# Reshaping a nanobody against a DUF6471 protein

The target was a DUF6471 domain-containing protein from a Gammaproteobacteria bacterium, possibly just one domain of it.

Target sequence: MQTAQKSPPHYVHDPKWATGVSRLIKAHMAATGITYADLSAKLKNLGTSQSPENLRVKINRGNFGAQLFVQLLIVMGKTEINLKELELIVDNVDL

Starting nanobody: DVQLQASGGGSVQAGGSLRLSCVASQNISGMFFLGWYRQVPGSQRERVALIYYGEARYAGSVEGRFTISRDNAKNSIYLQMNNLKPEDSAVYYCRAVGDDDYWGQGTQVTVSS

Predicted complex (target, then binder):
């Protein structure tokens, strides 16, 4: 454990949420067969330039902005988000 | 409304195997989260095995011995339990989550030493 001398201003950053977001995106990629190369190409059509390797790193870390998250869902063909799904993923990241 | 019927429990000697089944009254292909849980009287239900879409994950105490699977054509969820131990004795409950959250009624597993 790192003992901080002072608490910095906090962004919301919780490792379980980062893991949860990572798992959600990867699960949907696997279910649809969409690769990082496919994501990169589809994102470019939306005006977002991200190499497949940059996407892999960002998705593995689960630390990226809401705008990219929304774009990823759209290019994977999602028409809605189920918040129950998000909660279940986060609640079970310890497995 | 979806109903889950759990079966396949029973008594078995340590080292034995059992296969639990959970049959849904409706199509489960749209269920994104499936699971098996177990409960010993006086304790909270604990997670045993979960499927999130196509990815299975297991409690450490059962990893390598238990396998969760689904068969969408049969609207069924399975738990293959190998090398059973007395501490695996419990009522096992299946769970399926999609638009709503559904639980089976449970099936008793008793492992004697």
């Amino acid at each position: 454990m790192q003992t901080a001398q002072k608490s910095p201003p906090h962004y919301v950053h919780d490792p379980k949420w980062a893991t949860g977001v990572s798992r959600l995106i990867k699960a949907h990629m696997a279910a649809t067969g969409i690769t990082y190369a496919d994501l990169s190409a589809k994102l470019k059509n939306l005006g977002t330039s991200q190499s497949p390797e940059n996407l892999r790193v960002k998705i593995n870390r689960g630390n990226f902005g809401a705008q990219l998250f929304v774009q990823l869902l759209i290019v994977m063909g999602k028409t809605e988000i189920n918040l129950k799904e998000l909660e279940l993923i986060v609640d079970n990241v310890d497995l | 409304d979806v109903q889950l019927q759990a079966s396949g429990g029973g008594s078995v000697q340590a080292g034995g195997s059992l296969r639990l089944s959970c049959v849904a009254s409706q199509n489960i292909s749209g269920m994104f989260f499936l699971g098996w849980y177990r409960q010993v009287p006086g304790s909270q239900r604990e997670r045993v095995a979960l499927i999130y879409y196509g990815e299975a994950r297991y409690a450490g105490s059962v990893e390598g011995r238990f396998t969760i699977s689904r068969d969408n054509a049969k609207n069924s969820i399975y738990l293959q339990m190998n090398n059973l131990k007395p501490e695996d004795s419990a009522v096992y409950y299946c769970r399926a989550v999609g638009d709503d959250d559904y639980w089976g009624q449970g099936t008793q597993v008793t492992v004697s030493s």

The site spanned two mostly helical stretches of the target, Arg23 to Ala31 and Asn82 to Leu95, mixing hydrophobic and charged side chains. Numbering runs sequentially along each chain and follows no antibody scheme.

All structures and outcomes here were computed, not measured. Each variant was built on the best design so far, called the reference.

## 1. F32Y+E55F+A56P

This variant had far higher predicted affinity than the starting nanobody. In CDR2, Glu55 had made no steady contact, whereas Phe55 lay against target Ala27 and Ala30, whose small side chains leave room for a ring. In CDR1, Tyr32 gave up phenylalanine's contact with target Leu88 but hydrogen-bonded to the Glu85 backbone. Pro56 made no lasting contact, and binder Arg57 lost its bond to the target Leu95 backbone. The three substitutions, whose effects could not be separated, formed the new reference.

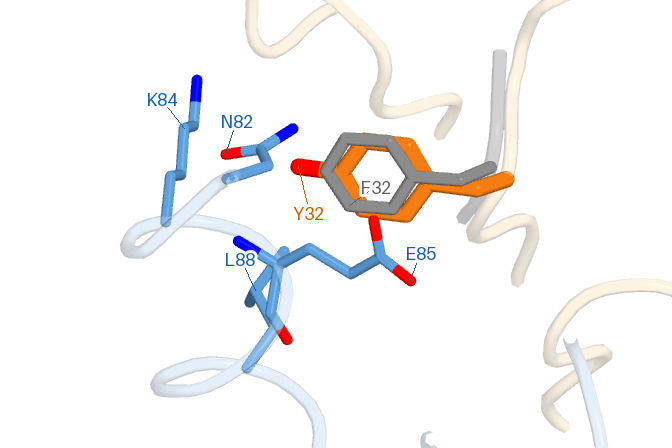
F32Y beside target Lys84, Glu85 and Leu88, with the old side chain gray, the new one orange and target residues blue. Each close-up shows one of several predicted models, with close polar atoms joined by dashes; a bond that most other predictions lack is treated as absent in the text.

## 2. Y32Q+F33Y+R57N

After these substitutions, the binder was predicted to bind far more loosely. No reliable placement emerged, so the new contacts were unknown. Previously, Tyr32 had met target Glu85, Phe33 had covered Leu88 and Asn92, and Arg57 had reached Arg23 and Leu95.

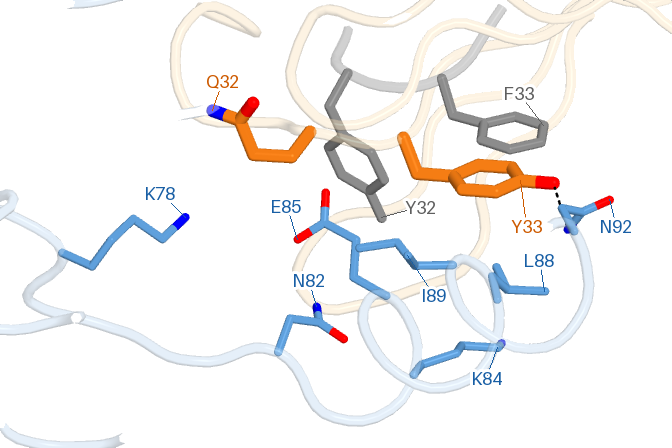
F33Y and Y32Q near target Glu85, Leu88 and Asn92.

## 3. Y32V+L50I+D101S

The modelled affinity of this variant trailed the reference by a wide margin, and its position on the target was uncertain. Valine could not offer Tyr32's hydroxyl, and isoleucine's earlier branching may have fitted target Asn92 and Leu95 less well than Leu50. Asp101, in CDR3, had only grazed target Lys84.

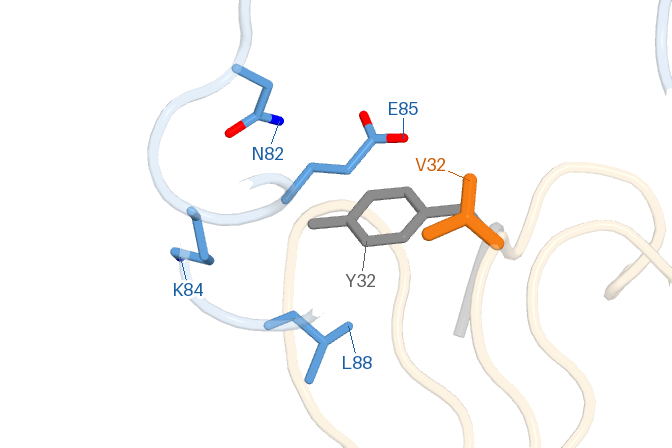
Y32V near target Glu85 and Leu88.

## 4. Y32A+R57F+D99S

With these substitutions in place, predicted binding fell. Ala32 still touched target Glu85 but lost the hydrogen bond, while neighboring Phe33 left target Asn92. Ser99 lost a faint contact with target Lys84. Phe57 kept arginine's contacts and removed a positive charge beside target Arg23, but any benefit was apparently outweighed.

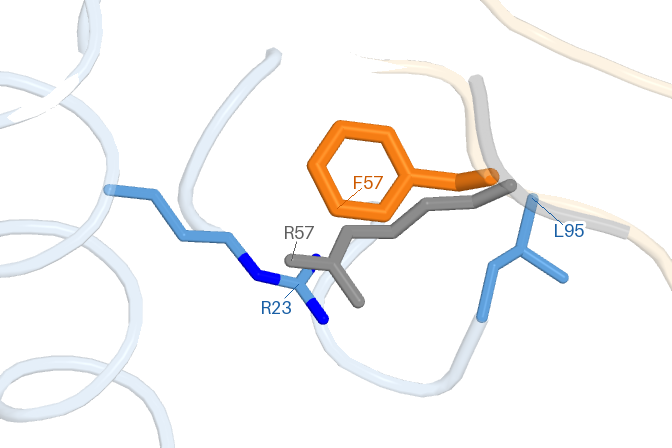
R57F beside target Arg23 and Leu95.

## 5. G54V+R57Y+D99N

This combination was expected to increase affinity. Tyr57 rested against target Arg23 and Leu95, plausibly preserving arginine's packing without its charge repulsion. Val54 brushed target Ala30, Asn99 stayed marginal at Lys84, and binder Phe55 extended its contact to Lys26. No substitution was tested alone, and all three entered the reference, where Tyr32 still touched target Glu85 but no longer showed its hydrogen bond.

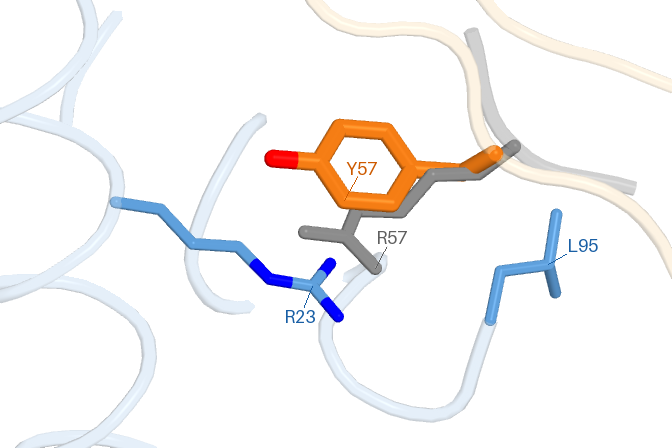
R57Y beside target Arg23 and Leu95.

## 6. Y52L+V97I+N99Y

This variant's predicted affinity was far lower than the reference's. In CDR2, Tyr52 had bridged both target stretches, touching Arg23, Leu24, Ala27 and Ile89 and hydrogen-bonding to Glu85. Leucine, shorter and without a hydroxyl, kept only Ala27 and Ile89, which likely explained much of the loss. Ile97 met target Leu88 as valine had, and Tyr99 found no steady partner.

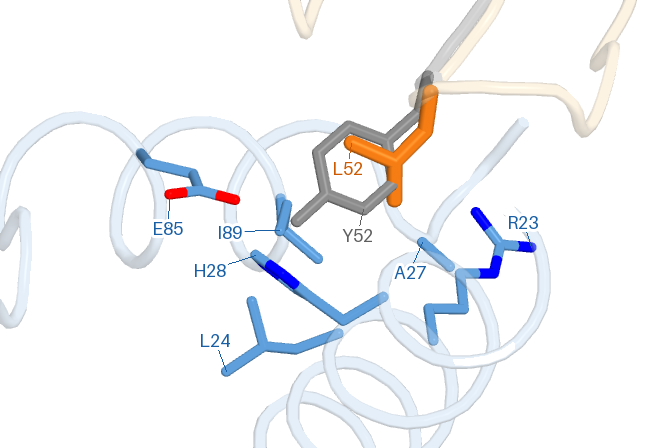
Y52L among target Arg23, Leu24, Ala27, Glu85 and Ile89.

## 7. Y52I+Y57K+V97I

After these changes, modelled binding was much looser. Ile52 only skimmed target Arg23, Ile89 and Asn92, again suggesting that an aliphatic side chain could not replace the tyrosine. Lys57 retained target Leu95 but put a positive charge back beside Arg23. Ile97 stayed on target Leu88, while binder Tyr53 lost Ala31.

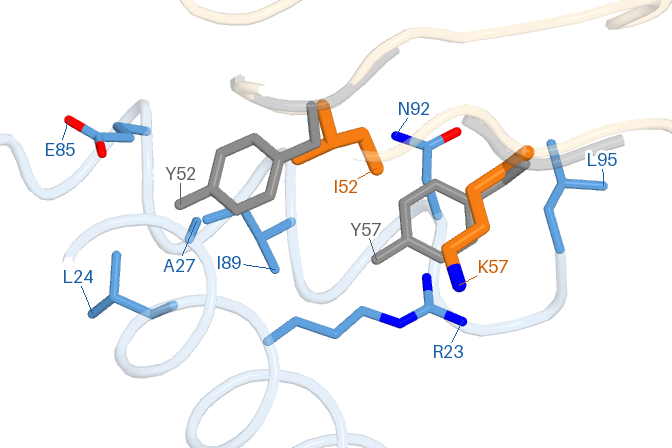
Y52I and Y57K near target Arg23, Glu85, Ile89 and Leu95.

## 8. Y32D+F55Y+Y58L

The computed affinity fell far short of the reference, with no dependable binding arrangement. Asp32 may have been repelled by target Glu85. Tyr55 added a hydroxyl to the ring that had covered target Lys26, Ala27 and Ala30, and Leu58 replaced a tyrosine that scarcely reached Leu95.

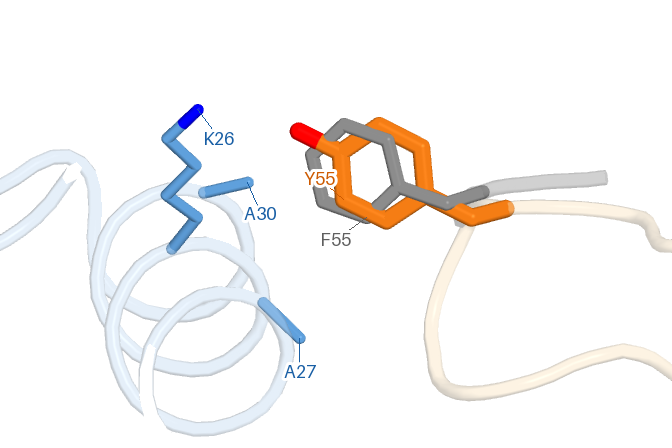
F55Y near target Lys26, Ala27 and Ala30.

## 9. Y32W+Y52N+D100R

With this set in place, predicted binding dropped sharply, and the nanobody could not be placed with confidence. Asparagine was probably too small and polar to replace Tyr52 against target Leu24 and Ile89. Arg100 reversed a charge near target Lys84, while Trp32 enlarged the ring that had met Glu85.

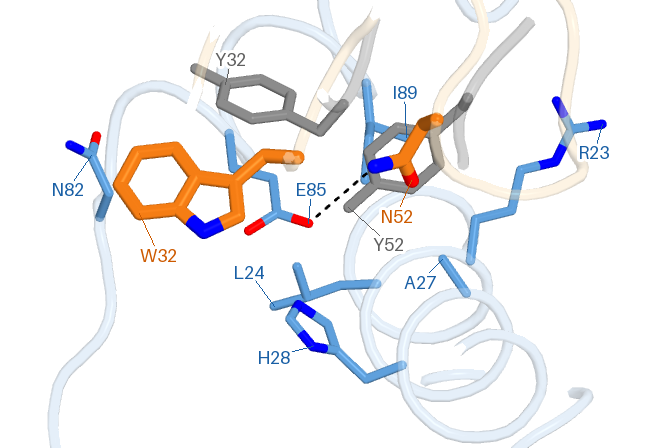
Y52N and Y32W near target Leu24, Ala27, Glu85 and Ile89.

## 10. Y53F+F55Q+Y58F

These substitutions were expected to decrease affinity greatly. Phe53 still lay against target Ala27, His28 and Ala31, but without a hydroxyl it lost the hydrogen bonds to His28 and Glu85. Gln55 kept target Ala27 while losing Lys26 and Ala30. Either loss could have mattered. Phe58 remained peripheral at target Leu95.

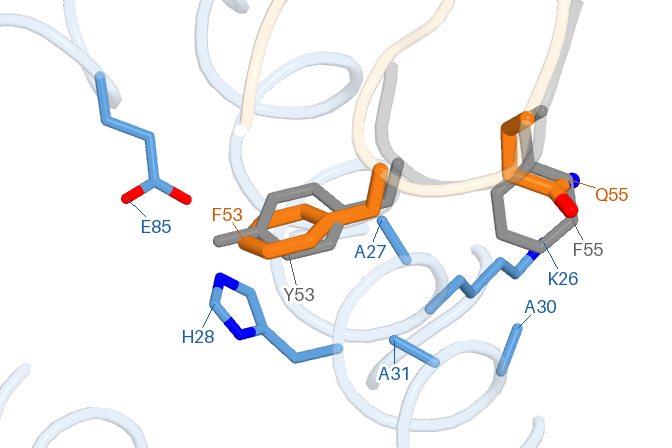
Y53F and F55Q near target Lys26, Ala27, His28, Ala30 and Glu85.

## 11. Y32W+F55M+Y57W

This variant had lower predicted affinity, despite a broader interface. Trp32 spread across target Asn82, Lys84 and Leu88 and hydrogen-bonded to Glu85. Trp57 added target Ile89 and Asn92, and Met55 traded Ala30 for Arg23. However, binder Tyr53 lost its bond to target Glu85, and Phe33 shifted from Asn92 to Ile89. The bulkier rings may have disturbed more useful contacts than they created.

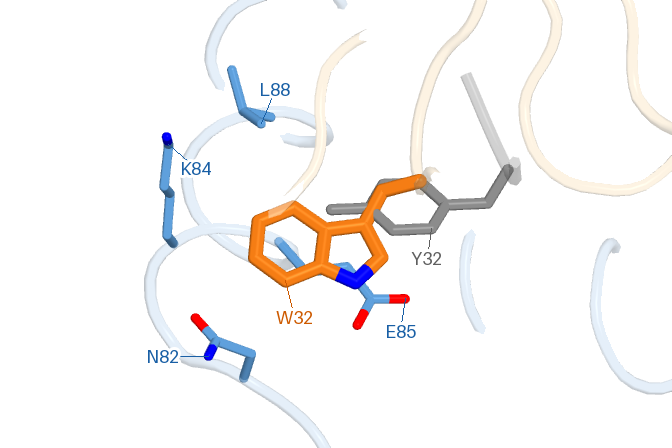
Y32W beside target Asn82, Lys84, Glu85 and Leu88.

## 12. Y32W+F33D+R95H

After these substitutions, the binder was modelled as binding far more loosely. Asp33 lost target Leu88 and hardly reached Asn92, consistent with a small charged group being a poor cover for leucine. Trp32 picked up target Leu88, while His95 lost arginine's slight contact with it. Framework Arg47 also lost its salt bridge to target Asp94.

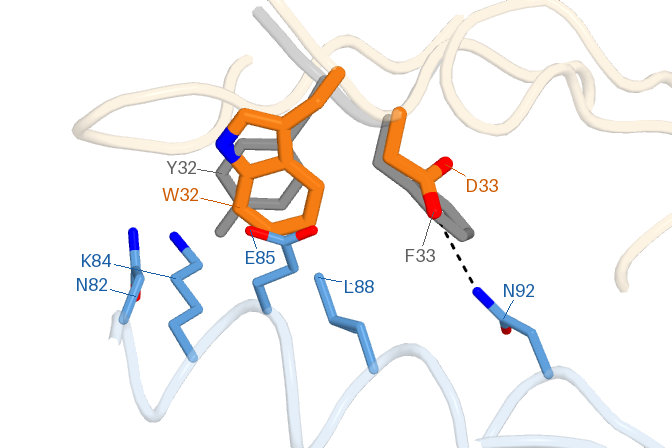
Y32W and F33D near target Glu85, Leu88 and Asn92.

## 13. L50F+V54F+F55W

The predicted affinity of this variant lagged far behind the reference. Phe50 added target Ile89, Phe54 settled against Ala30 and Ala31, and Trp55 kept phenylalanine's partners. The contacts did not explain the drop, although three enlarged side chains could have crowded CDR2.

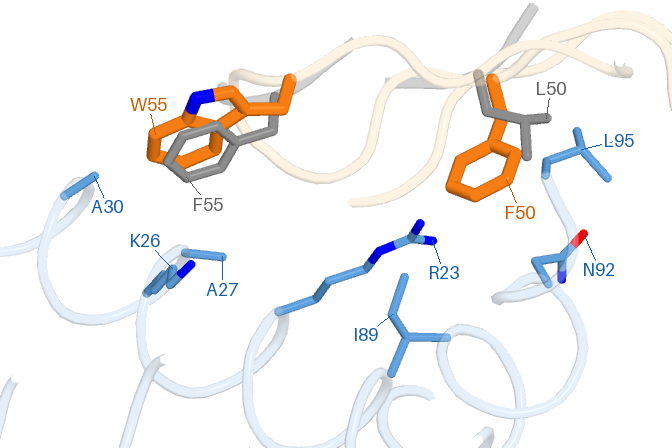
F55W and L50F near target Lys26, Ala27, Ala30, Ile89, Asn92 and Leu95.

## 14. M31K+Y32F+F55E

With these changes in place, computed binding declined. Glu55 held only target Ala27, losing Lys26 and Ala30, which again suggested that this patch preferred a hydrophobic partner. Phe32 still met target Glu85, and Lys31, like methionine, made no steady contact. Binder Val54 gained packing against Ala30 and Ala31, and Val97 against Lys84, without rescuing the variant.

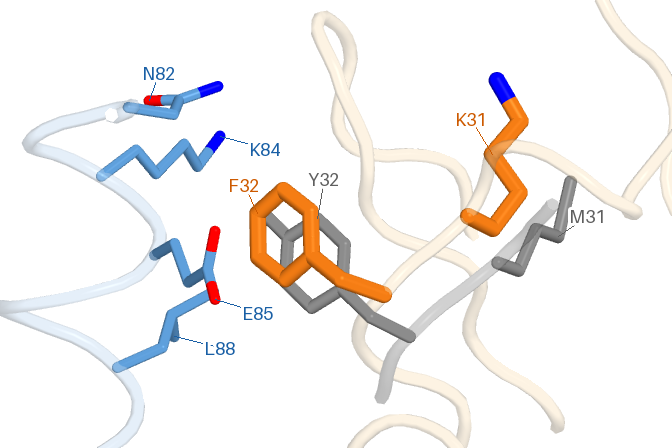
Y32F and M31K near target Lys84, Glu85 and Leu88.

## 15. Y32H+V54L+Y58M

This combination was expected to reduce affinity steeply. His32 hydrogen-bonded to target Glu85 through its own backbone, Leu54 leaned on Ala30, and Met58 remained marginal at Leu95. The CDR3 backbone gained bonds to target Asn82 and Lys84. Yet binder Tyr52 lost Glu85 entirely and Phe33 lost Asn92, so the cost may have come from disturbing unchanged residues.

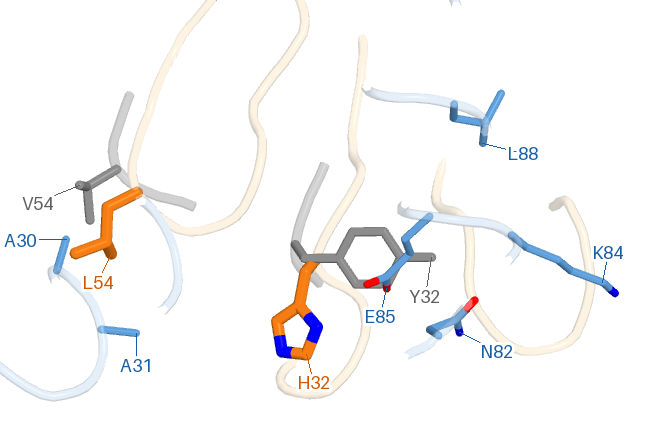
Y32H and V54L near target Ala30, Ala31 and Glu85.

## 16. Y32F+F55E+Y57R

This variant's predicted affinity was far lower. Phe32 touched target Glu85 and Leu88, but Glu55 had no steady contact, Arg57 again put like charge beside Arg23, and binder Tyr53 lost Ala27. Variant 14 shared Y32F+F55E and suffered less, which pointed toward a cost for Arg57, although it also differed by M31K.

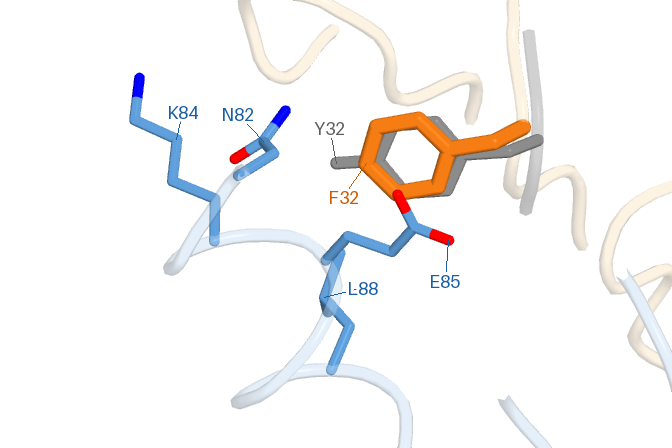
Y32F near target Glu85 and Leu88.

## The final design

Variant 5 was the best overall, carrying F32Y+G54V+E55F+A56P+R57Y+D99N. Its predicted binding was far better than the starting nanobody's, with moderate confidence in the modelled interface.

Final sequence: DVQLQASGGGSVQAGGSLRLSCVASQNISGMYFLGWYRQVPGSQRERVALIYYVFPYYAGSVEGRFTISRDNAKNSIYLQMNNLKPEDSAVYYCRAVGNDDYWGQGTQVTVSS

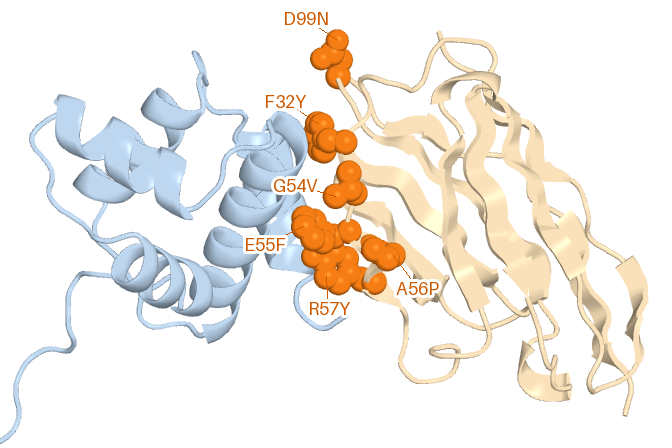
The whole final complex, with the target pale blue, the binder pale orange and side chains that differ from the start as orange spheres.

## What this target wants

The predictions favored an interface centered on aromatic CDR2 residues, though every variant combined substitutions, so individual preferences remained inferences. Binder Tyr52 filled the space between the target's two stretches, and both it and Tyr53 offered hydroxyls to Glu85, with Tyr53 also bonding to His28. Phenylalanine at binder position 55 suited target Lys26, Ala27 and Ala30, while uncharged tyrosine at 57 suited Arg23 and Leu95.

Around this core, the models favored Tyr32 against target Glu85, hydrophobic Phe33 and Val97 over Leu88, Leu50 against Asn92 and Leu95, and Arg47 paired with Asp94. They disfavored designs with smaller residues at binder position 52, a missing hydroxyl at 53, acidic residues at 33 or 55, or positive charge at 57. Extra bulk, including tryptophan at 32, 55 or 57, appeared only in variants with weaker predicted binding, even when it added contacts.